# Reading a nanobody interface, side chain by side chain

Our target today is a protein from Micrococcales that contains an Activator of Hsp90 ATPase homologue 1/2-like C-terminal domain, and our sequence may be just one domain of it. The site combines aromatic and aliphatic side chains, many of them on helices, with loops rich in aspartate.

Here is the target: MTMDGTSTNDPATRGIAPDGRTAGTVLGALRLDGSASVTFRRGYPTDPADLWDAVTKPGRLARWLGPVYGDLVPGGRFELRMGADDSASDQNATGVVQSCDPPRSFAVEWCFPGERPSEVEVRVEPAPASDVGERAVLVLVHTRLETAQAVGYGAGWHTSLDQLADHLAGIAIRDWDARFTELIPAYRAAAAPD

And here is the starting binder, a 117-residue nanobody: EVQLVESGGGLVQPGGSLRLSCVGSGRDVGKLSMGWYRQAPGQEPEFLARISPSGSTSYADSVKGRFTISRDLAKSTVYLQMDYLKPEDTAVYYCNARRPFRPDAAWGQGTQVTVSS

Predicted structure:
Amino acid sequence: MTMDGTSTNDPATRGIAPDGRTAGTVLGALRLDGSASVTFRRGYPTDPADLWDAVTKPGRLARWLGPVYGDLVPGGRFELRMGADDSASDQNATGVVQSCDPPRSFAVEWCFPGERPSEVEVRVEPAPASDVGERAVLVLVHTRLETAQAVGYGAGWHTSLDQLADHLAGIAIRDWDARFTELIPAYRAAAAPD
Amino acid sequence: EVQLVESGGGLVQPGGSLRLSCVGSGRDVGKLSMGWYRQAPGQEPEFLARISPSGSTSYADSVKGRFTISRDLAKSTVYLQMDYLKPEDTAVYYCNARRPFRPDAAWGQGTQVTVSS
């Protein structure tokens, strides 16, 4: 095969944000040490309560991440539909809500078809006052990944968190596949030895 | 495992049309994010069009208005309708498929399109 998913002519692989929306050019931190984790820390120009609502309420999540079903309390099970909104799809993430401490944090088991279970923790914190108007910080940590998954989850959460910025700004949600493809080379470089 | 096979290429005169097909094997392959690319000899691959799992489409500026991506979910097939073909559209055309959070795409073998009089 002479091709992979990266092309210099693909808008998503040119290494630039296509329209000046929040590009999220700071990469998530990858840790590759026997297993893998991906960590994001992002400020948003909204208050902590609104950010918490945006990342926990199914009606909000459906606007920027995907349809979410299930019982979103500790011990409950969730289903996030990353493809078509179809319970039979093999593109649905599922798992158990491990903890929830409103309005500050939650953690879930993350089970995607073909993968071992992993964990996602999300925290919402007040931001220090600043000239840029960011009033809340989101921290997302995805742990217990296989090393081979770091690039995909790095670029994938980066894309989703860019879409969260679009949602919070009240503008059209950027195309997921285009942004994801654009980010892959940077995450491959970040994952490379040395 | 996703396997993809392109077809529909051939020789066509400038201004003509072709419809390429990409048939996938594997469960739910037609619901993946599916894209079309092309590569002329000695050049980097060029993105042309993509259809998302939800059915949203996107196009490269170079082909917008001339190329249309579509799909038939029942047949696990993605199409590229190419109209108003020009000699510079001559290339090997590839489709690919991608799952969420997977950086590696599945690729077909490619189908040759030649636009010449």

Numbering is sequential along each chain, with no antibody scheme. Every structure and binding effect you will meet is a computational prediction, not a measurement.

At the start, the binder's CDR3 sets F101 among the target's M82, W110, G152, Y153, G156 and W157, while CDR1 and CDR2 meet the target's loops and D177. A script chooses the mutations, always in the binder, and each mutant is built on the running best and compared with it.

## The aspartates at the rim

Introduce R99D and what you get is a large decline in predicted binding. The binder's R99 forms a salt bridge with the target's D90, and the mutant has no reliable docked structure. Swapping attraction for repulsion plausibly costs too much in this setting, though we have no new contacts to check.

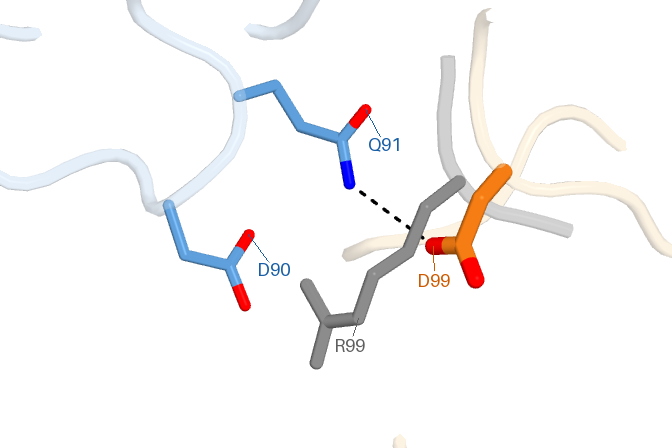
R99D near the target's D90 and Q91, with the old side chain gray, the new one orange and target residues blue. Here and below, any dashes link polar atoms that lie close in one sampled model; the discussion ignores those that don't recur across predictions.

Relative to the running best, S33K with P53S makes the predicted interaction weaker. The binder's S33 hydrogen-bonds to the target's D177; lysine only leans against that aspartate and bonds to T181 instead. The binder's P53 rests on the target's G83, which serine merely grazes. Either loss could matter, and notice that a positive charge near an aspartate does not guarantee a salt bridge.

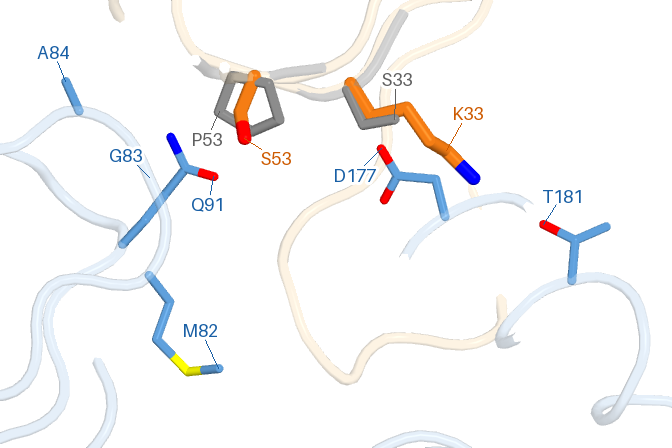
S33K and P53S beside the target's M82, G83, D177 and T181.

For S33E with N96K, the predicted outcome is a loss of affinity. Glutamate gives up the bond to the target's D177, lying against G83 and bonding to the backbone of A84. The binder's N96 has no steady contact, and lysine adds little. The pose shifts and the binder's R98 gains a salt bridge to D177, which apparently does not compensate.

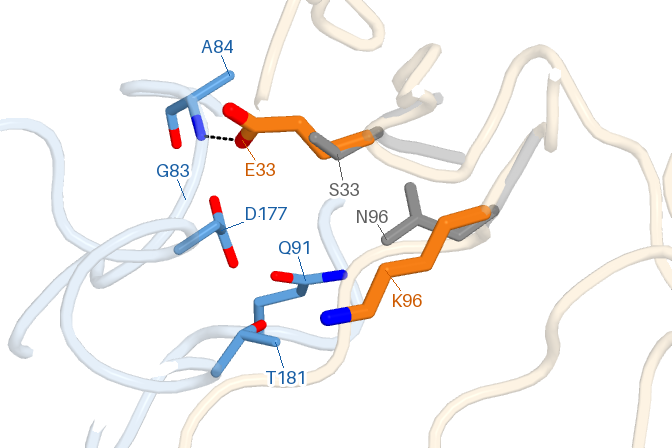
S33E and N96K with the target's G83, A84, D177 and T181, the old binder laid onto the new pose.

## CDR3 and its neighboring loops

Introduce S52P with P103R, and modelled binding falls steeply. The binder's S52 has no steady partner, but its P103 nestles against the target's V151, G152 and I184. No dependable pose emerges for the mutant. A long, charged arginine may fit that nonpolar patch poorly, or the new proline may distort CDR2.

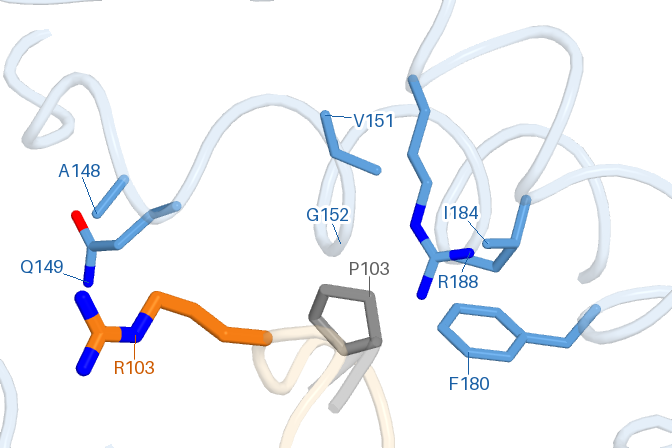
P103R among the target's V151, G152, F180, I184 and R188.

Against the running best, L32M makes the predicted interaction neither appreciably stronger nor weaker. Leucine and methionine both just brush the target's Q91, so this similar side chain probably has little to gain or lose. We stay with the starting design.

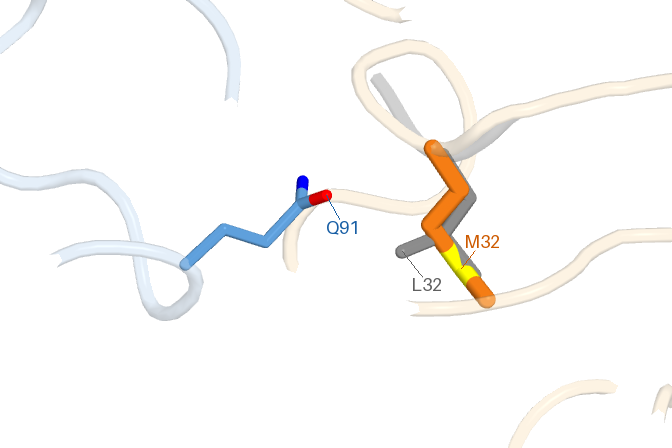
L32M next to the target's Q91.

With K31S and R102A, the prediction is a loss of affinity. Serine keeps the backbone hydrogen bond to the target's Q91 but drops lysine's salt bridge to D86. Alanine surrenders arginine's contact with the target's F112, its bond to the P113 backbone and its salt bridge to E115. The pose moves, and the binder's F101 and P103 lose touch with the target's W110 and I184, respectively. We cannot divide the blame between the mutations.

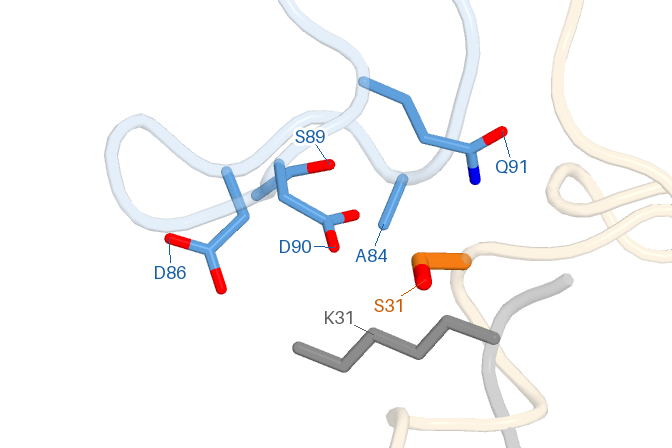
K31S beside the target's A84, D86, S89, D90 and Q91.

Bring in R99H with F101V and you get a severe decline in computed binding. Histidine, mostly uncharged, is a poor stand-in for the salt bridge to the target's D90, and valine is probably too small for the pocket that phenylalanine fills. Both are inferences, since the mutant cannot be placed with any certainty.

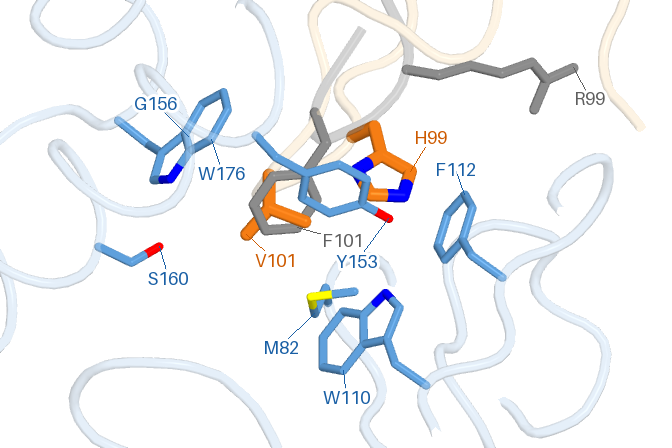
R99H and F101V with the target's M82, W110, F112, Y153 and G156.

Relative to the running best, R98K with P100G makes the modelled interaction far weaker. The binder's R98 lies against the target's F180, and its P100 against M82, Q91 and F112. Again the docking is unresolved. Glycine removes a side chain and may loosen the loop, while lysine lacks arginine's flat end for lying on an aromatic ring.

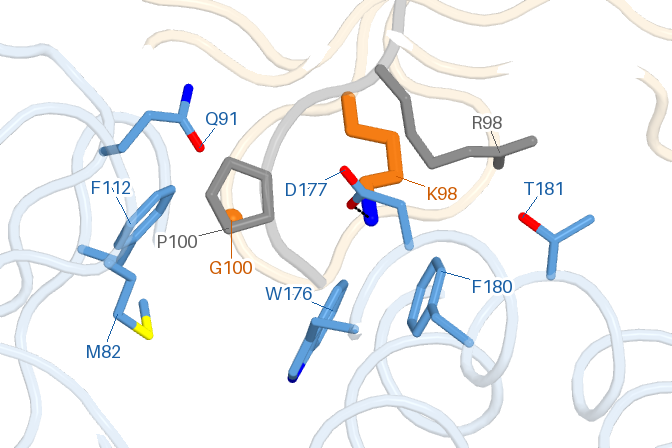
R98K and P100G with the target's M82, Q91, F112 and F180.

## The tip of CDR3 and the target's M82

For R99D with P100R, the predicted outcome is a gain of affinity, and this becomes the running best. The binder's D99 trades the D90 salt bridge for contact with the target's Q91. Its R100 keeps proline's contact with the target's M82, reaches W176, and adds hydrogen bonds to the M82 backbone and, through its own backbone, to Q91. The pose shifts, costing the binder's K31 its salt bridge to the target's D86.

Now remember that R99D alone does badly. The only difference here is P100R, so arginine rescues that mutant, perhaps by anchoring the loop in a new way. We have not seen P100R alone, so we cannot say that aspartate helps.

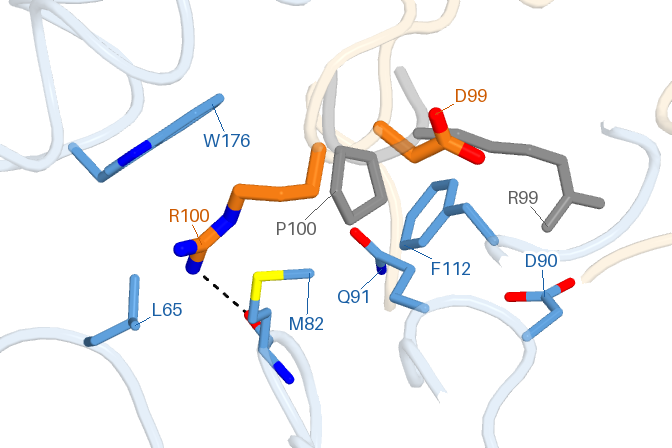
R99D and P100R with the target's M82, D90, Q91 and W176.

Introduce R100T with F101W and what you get is a decline in predicted binding. Threonine preserves the hydrogen bonds to the target's M82 and Q91 but no longer reaches W176. Tryptophan picks up the target's L65 and W176 while losing W110, F112 and G152. The larger ring seems to sit differently in the pocket, although the shortened neighbor could equally be responsible.

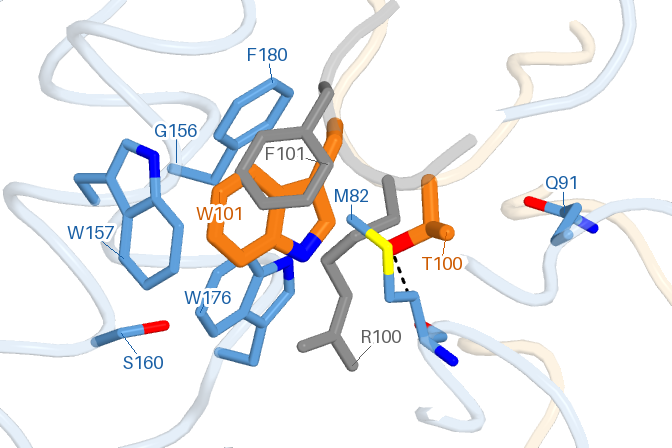
R100T and F101W with the target's M82, Q91, G156, W157 and W176.

## CDR1, CDR2 and the acidic surface

Relative to the running best, K31Y makes the predicted interaction stronger, and we carry it forward. In the current pose, lysine offers just a backbone hydrogen bond to the target's Q91. Tyrosine spreads across the target's A84, D86, A88 and S89 and hydrogen-bonds to D86. The binder's P53 also settles against the target's G83 and A84, and its D99 bonds to Q91. This single mutation earns the credit, probably because a broad ring with a polar tip suits a loop of small and polar residues.

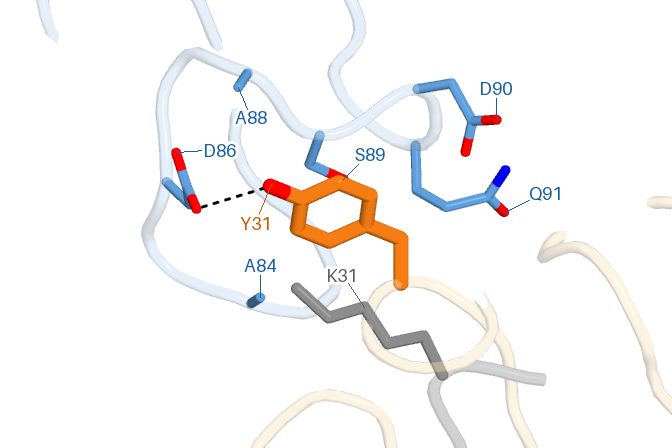
K31Y with the target's A84, D86, A88 and S89.

For R50D with R100D, the prediction is a large loss of affinity. The binder's R50 lies against the target's D177, and its R100 engages M82, Q91 and W176. The mutant yields no trustworthy pose. Replacing both arginines with short, negative side chains plausibly removes those contacts and repels an already acidic surface.

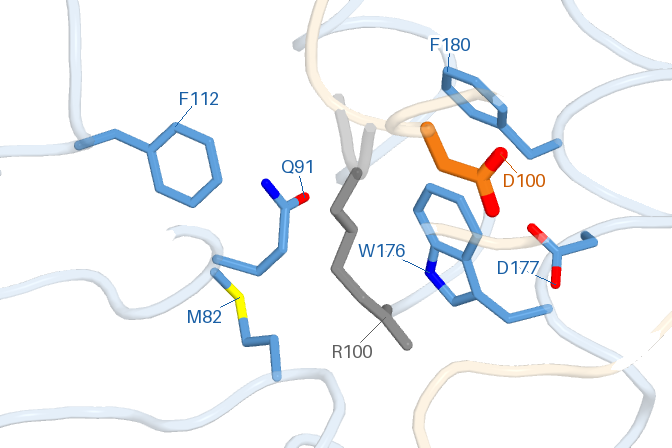
R100D with the target's M82, Q91, W176 and D177, the mutant laid onto the earlier design's pose.

Introduce R27D with Y31A, and computed binding drops sharply. In the running best, the binder's R27 forms a salt bridge with the target's D90; aspartate puts a like charge there. Alanine abandons tyrosine's spread across the target's loop and only skims S89 and Q91. The pose shifts, and either mutation could account for the damage.

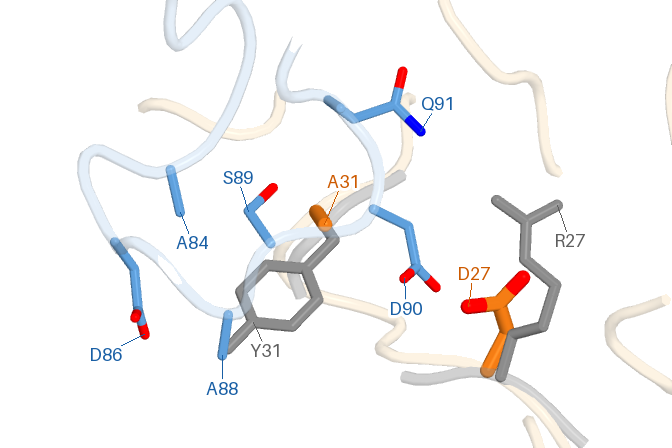
R27D and Y31A beside the target's A84, D86, S89 and D90.

## Around D177 and F180

Compared with the running best, S33T with R102Q makes the modelled interaction stronger, so both mutations stay. Threonine keeps serine's hydrogen bond to the target's D177 and sits more snugly against it, presumably thanks to its extra methyl group. Glutamine loses the bonds to the target's P113 and E115 and hardly reaches F180. The contacts offer no reason for that to help, and neither mutation is tested alone.

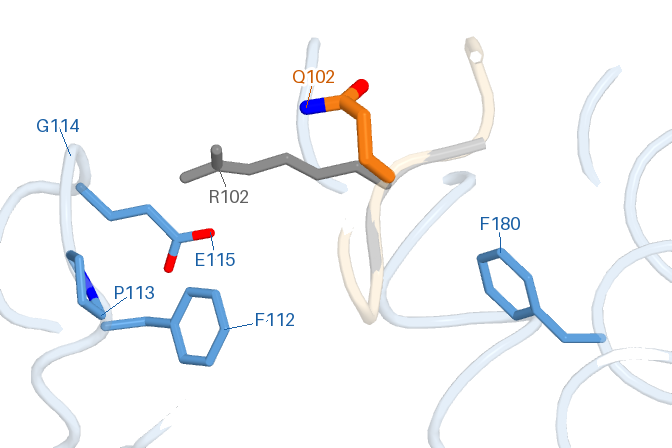
R102Q with the target's F112, P113, E115 and F180.

For T33N with R50T, the predicted outcome is a loss of affinity. Asparagine still touches the target's D177 but lacks the hydrogen bond. The binder's R50, which now forms a salt bridge with the target's D175, gives way to a threonine that scarcely reaches D175 or D177. A new salt bridge from the binder's R98 to D177 does not appear to cover these losses.

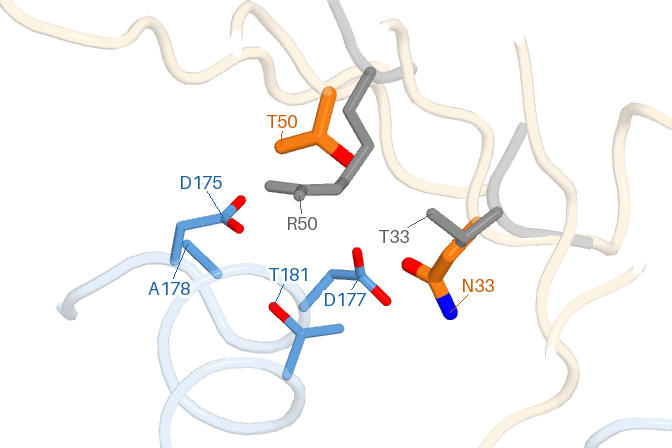
T33N and R50T with the target's D175, D177, A178 and T181.

## The interface as a whole

The best design overall carries K31Y, S33T, R99D, P100R and R102Q. It is predicted to bind far better than the start, with a confidently modelled interface.

Here is its sequence: EVQLVESGGGLVQPGGSLRLSCVGSGRDVGYLTMGWYRQAPGQEPEFLARISPSGSTSYADSVKGRFTISRDLAKSTVYLQMDYLKPEDTAVYYCNARDRFQPDAAWGQGTQVTVSS

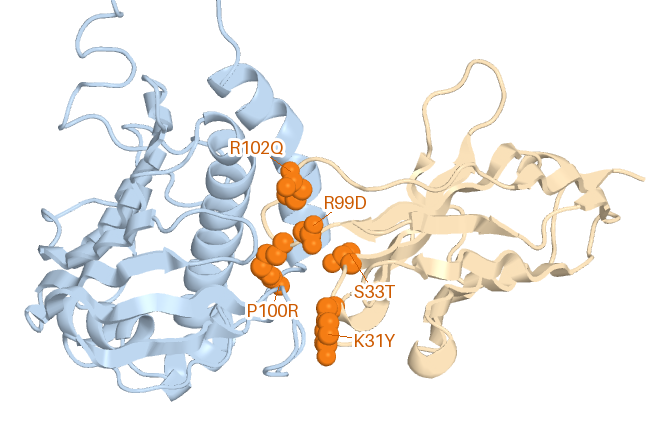
The whole final complex, with the target pale blue, the binder pale orange and side chains that differ from the start as orange spheres.

So what does this target want? At the center, the predictions favor phenylalanine at binder position 101, in the pocket by the target's W110 and Y153, and arginine at 100, reaching M82 and W176. The binder's P103 covers the target's V151 and I184, with R98 against F180.

Around that center, they favor tyrosine at binder position 31 and a small hydroxyl side chain at 33, facing the target's D177. The best design also pairs its R27, R50 and D104 with the target's D90, D175 and R188, respectively. Arginine at binder position 102 appears dispensable, at least alongside T33.

They disfavor resizing the ring at 101, shrinking 31 or 100, placing longer side chains at 33, and turning the arginines at 27, 50 or 100 into acids, although all of that evidence comes from paired mutations. And they caution against judging a residue without its neighbors: aspartate at binder position 99 is predicted to be very costly beside proline, yet it sits in the best design beside arginine.